The binder covers a mixed surface on an AsnC family transcriptional regulator from Pseudomonadota: an exposed strand edge, the helix beside it and a few adjoining loop residues. All structures and binding effects here come from computation, not from measurement.

Target sequence: MARSDLDRFDRRLLALVQRDAAQTADVLAGQVGLSPSAVQRRLKRLRETGVILSEIAVVDPLRVGKPNFFLAALEIERERPELIARLRQWLSAEEQIQQVYYVTGTADFVLVVVAPDVGAYDALMSRLMADNPNVRRFTTNVALGVGKRGLFVPIAD

Starting minibinder, 64 residues: MELIARMGDLSPEEQEEFLAEVDDMIELAKAVPDDPDLALGVKIEEIPLEGPDYTIKATLERKR

In silico complex, binder last:
Amino acid sequence: MARSDLDRFDRRLLALVQRDAAQTADVLAGQVGLSPSAVQRRLKRLRETGVILSEIAVVDPLRVGKPNFFLAALEIERERPELIARLRQWLSAEEQIQQVYYVTGTADFVLVVVAPDVGAYDALMSRLMADNPNVRRFTTNVALGVGKRGLFVPIAD
Amino acid sequence: MELIARMGDLSPEEQEEFLAEVDDMIELAKAVPDDPDLALGVKIEEIPLEGPDYTIKATLERKR
Repeated sequence: MARSDLDRFDRRLLALVQRDAAQTADVLAGQVGLSPSAVQRRLKRLRETGVILSEIAVVDPLRVGKPNFFLAALEIERERPELIARLRQWLSAEEQIQQVYYVTGTADFVLVVVAPDVGAYDALMSRLMADNPNVRRFTTNVALGVGKRGLFVPIAD
Repeated sequence: MELIARMGDLSPEEQEEFLAEVDDMIELAKAVPDDPDLALGVKIEEIPLEGPDYTIKATLERKR
């Protein structure tokens, strides 16, 4: 796919900012061998073109209420493109649904859902089933602990 | 170990109590040591019935 407009400096900057987005242009410039103004221009372009989707803080769940993480595997009834697109839109709009994957195998979608308790989880999933009758069933594995929740994407040279 | 309920058969208060029992099952599983021979998992299934009704089945099981 993207043998895109990214050069090796863009790729190095992306790797660095994925680890720590709070770094100054001066620090990044020293690491990649560019001027600070060149770094600023490149990061601005990467944001404006959507290569950098967002810049967010990663919060430790254990420090903010210790919510549970539920791994749901959804099975759908019909492989109709319009129904699948509608489901994807529904899922993407829900803040509690942190990740959505359209997968191969016995399940069709795998979700990572955060909720404080089973009651909150049930309420969300009941709305999902009510609004999306093309979802036949789902099963859930509850995460007993969180080892690592990363968003880092390795970037090839 | 299994907890199972047809949610339409329960009052709202009974539903809250059942869901709290499933929360207790999750806490029990978290408290067991992270030893492969002792580890427990929690699996939850929601099975739709007619209309808005559904069954919740929560299973505490060995991971192996």

The binder's second strand pairs with the target's edge, V42 and I44 making backbone hydrogen bonds to target V142 and T140. From the binder's first helix, L19, V22 and D23 cover target D117 to G119, I26 meets target V142, and K30 reaches target N68 and L144. Binder E46, P48 and Y54 lie along the target helix between D122 and M129. Each candidate is built from and compared with the reference, the best design so far.

## Candidate 1: D24E

With D24E, predicted binding is essentially unchanged, and the starting design remains the reference. Neither acid makes lasting contact with the target from this first-helix position, so the extra methylene probably has nothing to act on.

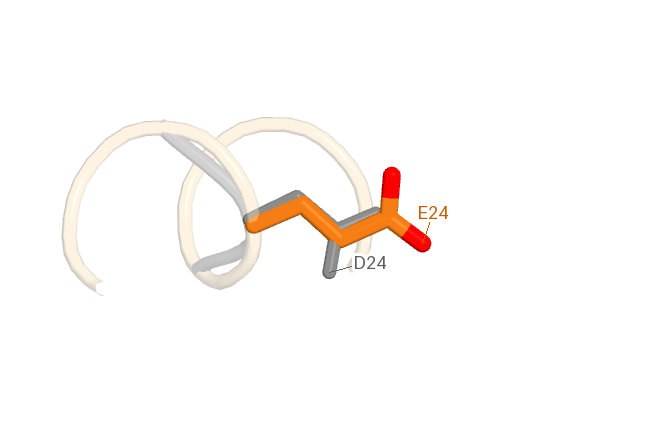
D24E, with the old side chain gray and the new one orange; target residues, blue in close-ups, are too distant to appear here. In every panel, a dashed line is a polar contact in that particular model; the discussion ignores those that don't recur across predictions.

## Candidate 2: I56N

I56N is expected to hurt badly and is dropped. The isoleucine, on the third strand, only grazes target D122, yet the asparagine variant cannot be placed reliably on the target. That slight contact does not explain the loss; the binder's own fold may need the isoleucine.

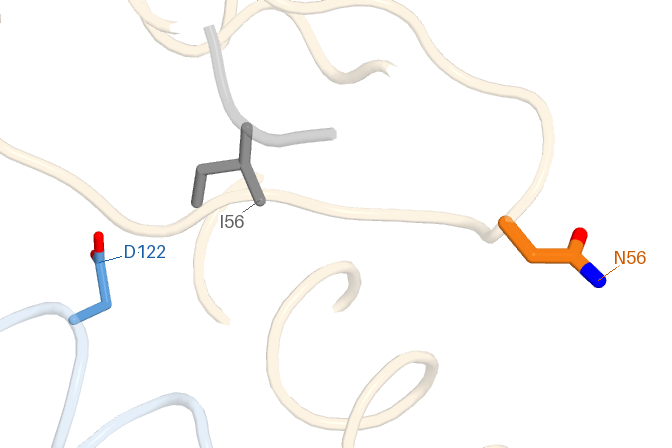
I56N, overlaid on the reference pose, beside target D122.

## Candidate 3: I44T

The I44T candidate comes out far behind in the prediction. I44 sits in the paired strand, bonding to the backbone of target T140 and resting against V142. Threonine could offer the same backbone bond, so the now uncertain binding mode may reflect its smaller, more polar side chain.

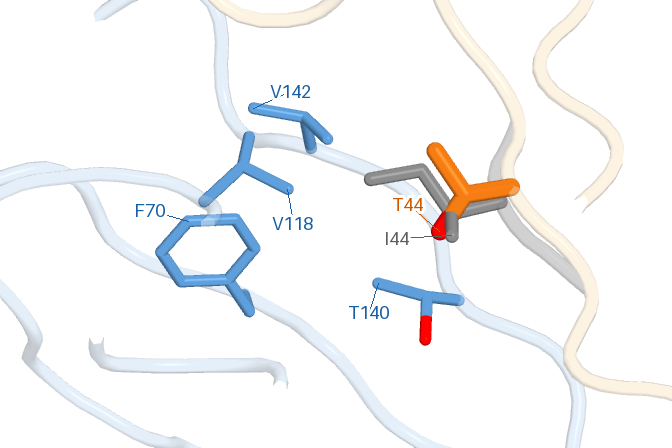
I44T among target F70, V118, T140 and V142.

## Candidate 4: G41S

G41S makes no appreciable difference to the prediction and is not kept. The second-strand glycine brushes target L144, while serine has no persistent partner, suggesting that this contact matters little.

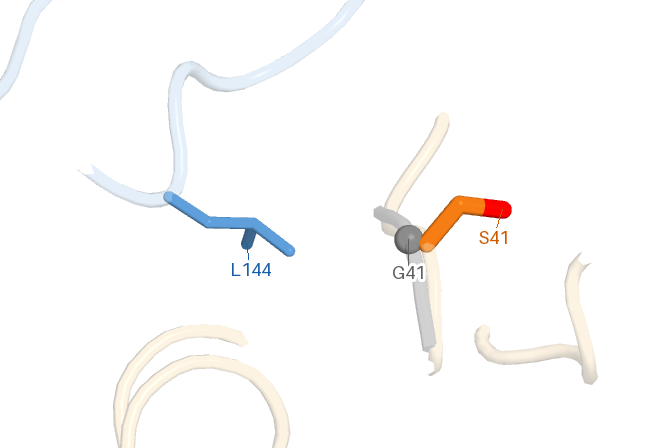
G41S near target L144.

## Candidate 5: I26F

With I26F, the design is expected to be a much weaker binder. I26 leans from the first helix onto target V142, and the variant has no dependable placement. An aromatic ring is hydrophobic too, but may be too bulky for this space.

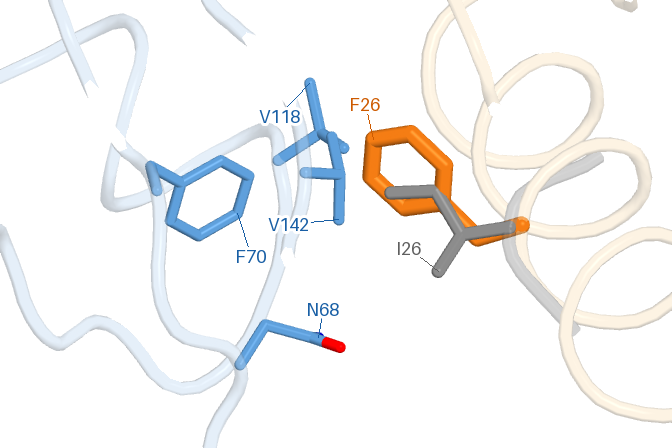
I26F, overlaid on the reference pose, with target N68, F70, V118 and V142.

## Candidate 6: I26M, K30F, I44H

Together, I26M, K30F and I44H are expected to hurt severely. In the reference, both isoleucines contact target V142, while K30 hydrogen-bonds to target N68 and lies against L144. The new complex is too uncertain to read. Phenylalanine cannot supply lysine's hydrogen bond, and histidine brings polarity to a hydrophobic contact, but no single substitution can be blamed.

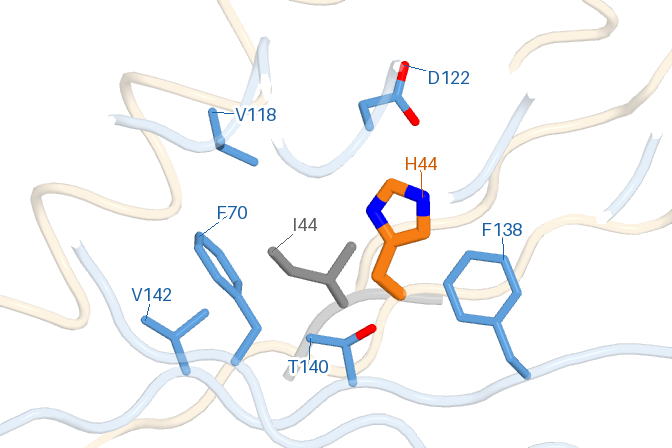
I44H with target F70, V118, D122, F138, T140 and V142.

## Candidate 7: V42I, P48E, I56Y

The combination of V42I, P48E and I56Y comes out behind in the prediction, so the starting design still stands. On the second strand, V42 pairs with target V142 and P48 rests on target M129. The variant has no trustworthy pose. A charge beside methionine or crowding from the larger residues could each contribute.

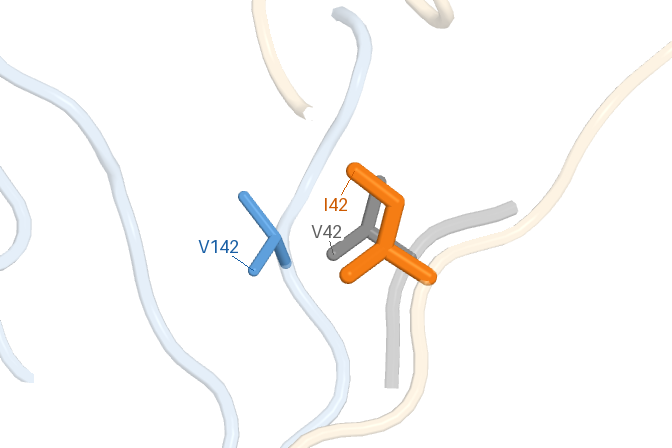
V42I beside target V142.

## Candidate 8: V22I, K43R, T59I

With V22I, K43R and T59I, the design is expected to be a stronger binder and becomes the reference. In the first helix, I22 keeps valine's contact with target V118. On the second strand, K43 lay against target T139, whereas R43 skims T140 and N141. Position 59, on the third strand, has no steady contact either way.

Elsewhere, binder L19 gains contact with target V118 and D122, and E46 adds a backbone hydrogen bond to target F138. Closer helix packing and longer strand pairing may explain the gain, though the credit cannot be divided among the substitutions.

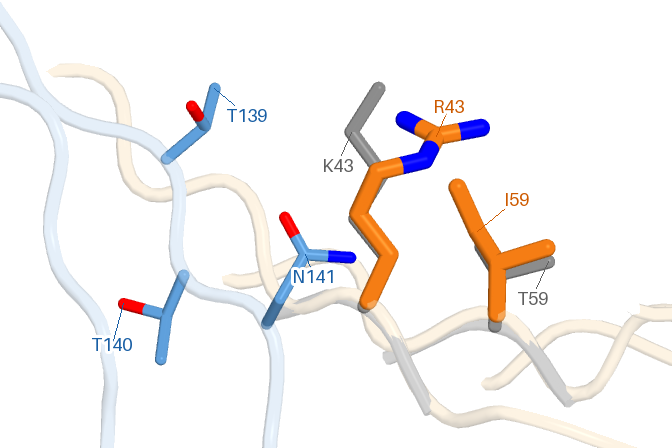
K43R and T59I with target T139, T140 and N141.

## Candidate 9: P52N

P52N is expected to help and is carried forward. The loop proline had no stable target partner, while asparagine reaches target A130. Binder P48 trades target R137 for V135, and Y54 settles against target S126 and M129, giving up its hydrogen bond to S126. A less constrained loop may let this end of the binder sit better.

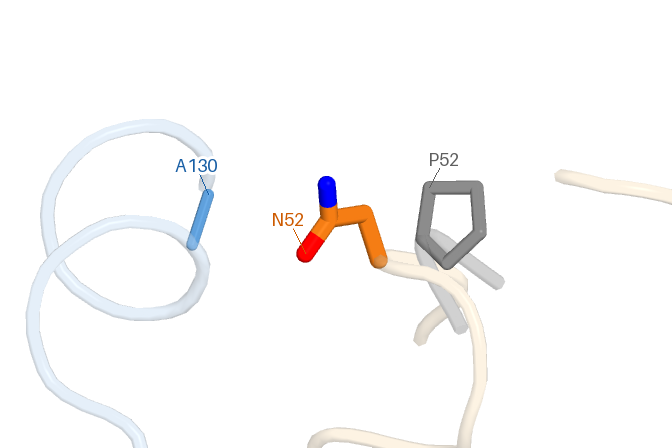
P52N beside target A130.

## Candidate 10: P48R

P48R falls behind the new reference in the prediction. Proline nestles among target M129, V135 and R136. Arginine keeps the M129 contact, hydrogen-bonds to the backbone of target M129, N132 and V135, and pairs its own backbone with R136. These bonds apparently do not make up for losing the compact, rigid ring.

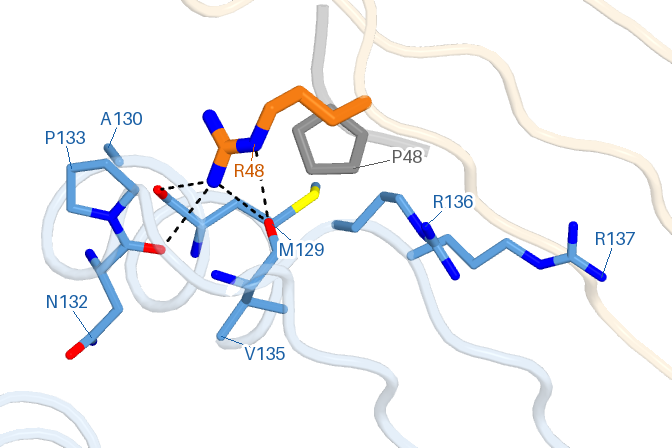
P48R with target residues including M129, N132, V135 and R136.

## Candidate 11: K63L

K63L comes out about level in the prediction and is not adopted. The loop lysine lies against target L144, which leucine only brushes, and binder I47 loses contact with target R137. Both contacts seem peripheral.

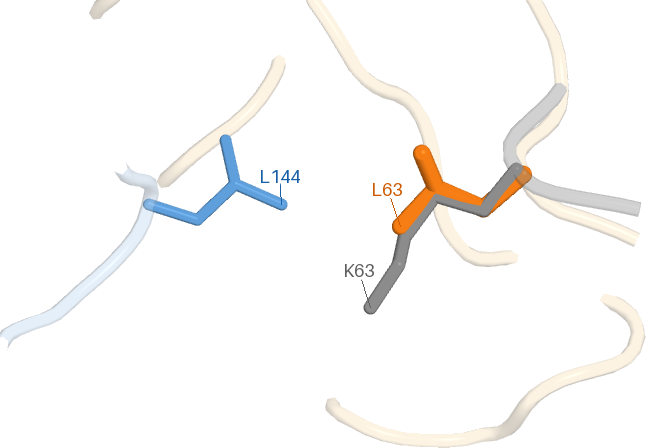
K63L near target L144.

## Candidate 12: I44L, E46D, I47L

The candidate carrying I44L, E46D and I47L is expected to be a far weaker binder. In the reference, I44 and E46 make backbone bonds to target T140 and F138, and I47 touches target R137. No reliable arrangement emerges for the variant. Reshaping so much of the second strand may disturb its pairing, particularly as aspartate tends to suit strands poorly.

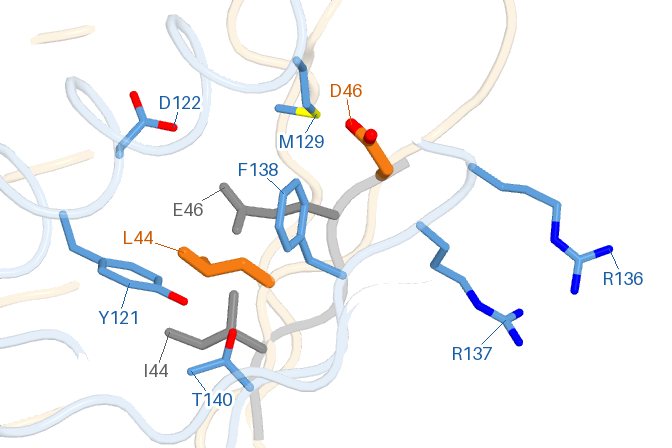
E46D and I44L, overlaid on the reference pose, with target residues including Y121, D122, F138 and T140.

## Candidate 13: P48I

P48I is expected to hurt greatly. Isoleucine retains target M129 but loses proline's contacts with V135 and R136, and binder N52 leaves target A130. Binder Y54 exchanges packing against target S126 for a hydrogen bond, and A29 gains target L144. Since arginine also fares worse here, proline's shape probably matters more than hydrophobicity alone.

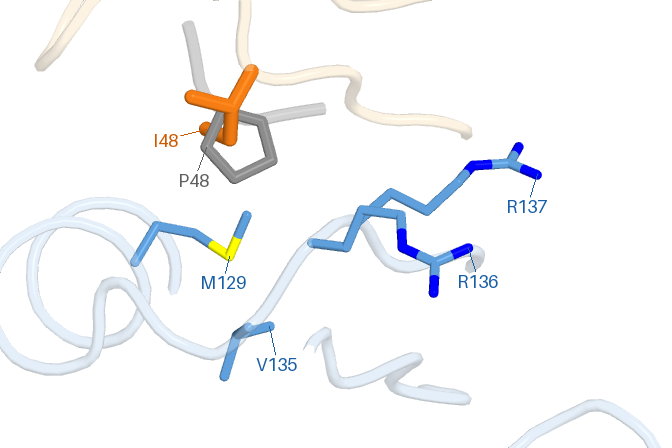
P48I with target M129, V135, R136 and R137.

## Candidate 14: I44L

On its own, I44L comes out behind in the prediction. Leucine preserves the backbone bond to target T140 and adds packing against Y121 and T140, while binder E46 gains a hydrogen bond to T140. However, binder I47, P48 and N52 lose target R137, V135 and A130, respectively. The different branching may shift the strand at the expense of its far end.

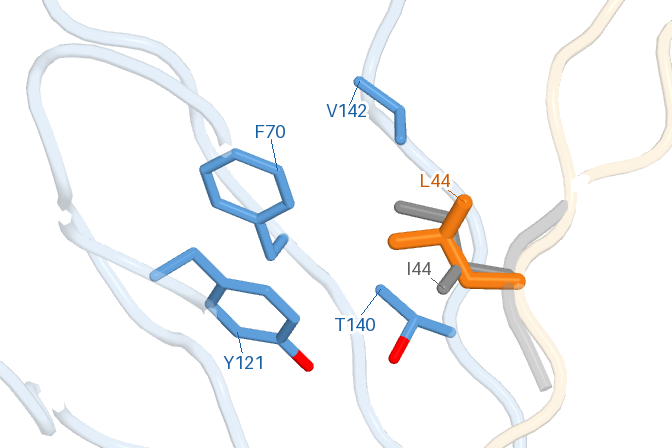
I44L among target F70, Y121, T140 and V142.

## Candidate 15: L19G

L19G is expected to give a much weaker binder, and the reference stays as it is. From the first helix, leucine covers target V118, G119 and D122; glycine scarcely reaches V118, and binder N52 loses target A130. Removing the side chain likely costs both buried surface and helix stability.

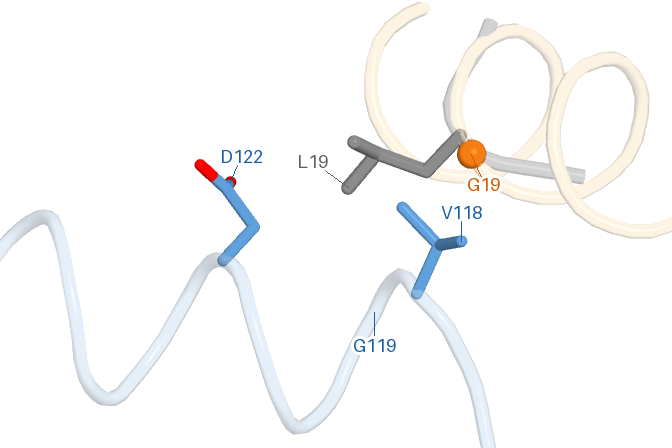
L19G with target V118, G119 and D122.

## Candidate 16: E46Y

E46Y comes out ahead in the prediction and is kept. The second-strand glutamate touched target F138 but held a negative charge close to target D122. Tyrosine keeps the packing and backbone bond with F138, hydrogen-bonds to D122, and lies against target Y121, D122, M125 and M129. Binder P48 moves from target V135 to R137. The gain plausibly combines relief of charge repulsion with a better-filled hydrophobic patch.

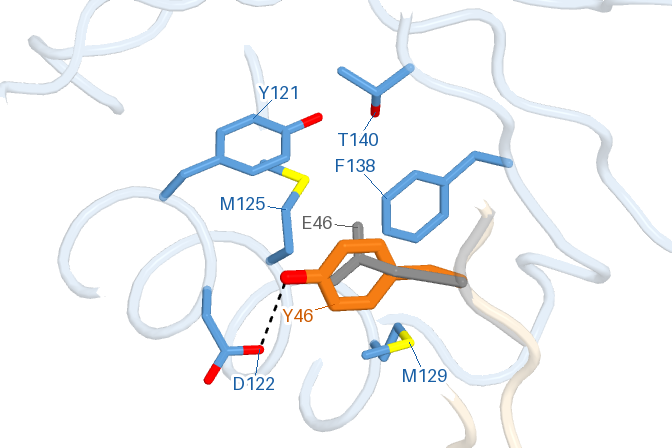
E46Y among target Y121, D122, M125, M129, F138 and T140.

## The resulting design

Candidate 16 is the best overall. It carries V22I, K43R, E46Y, P52N and T59I, has a confidently modelled interface, and is expected to be a far stronger binder than the starting design.

Final sequence: MELIARMGDLSPEEQEEFLAEIDDMIELAKAVPDDPDLALGVRIEYIPLEGNDYTIKAILERKR

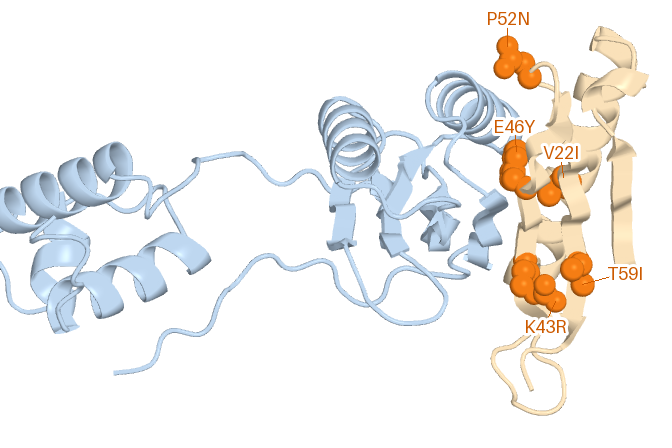
The final complex, with the target pale blue, the binder pale orange and side chains that differ from the start as orange spheres.

## What this target wants

The predictions favor a binder strand whose positions 42, 44 and 46 pair with the backbone of target V142, T140 and F138. Valine serves at 42, and isoleucine is preferred at 44 over threonine or leucine. At 46 they favor tyrosine, whose ring covers the patch between the target's helix and strand and whose hydroxyl suits target D122. Beyond it, proline at 48 and asparagine at 52 fit around target M129 and A130, with binder Y54 also bonding to D122.

On the binder's helix, the favored design sets aliphatic side chains at 19, 22 and 26 against target V118 and V142, while D23 and K30 hydrogen-bond to the target's V118 backbone and N68. The predictions argue against an acid at 46, glycine at 19, phenylalanine at 26 and asparagine at 56, even though position 56 hardly meets the target. Added contacts alone are a poor guide: arginine at 48 and leucine at 44 both make new ones, yet each is expected to weaken binding.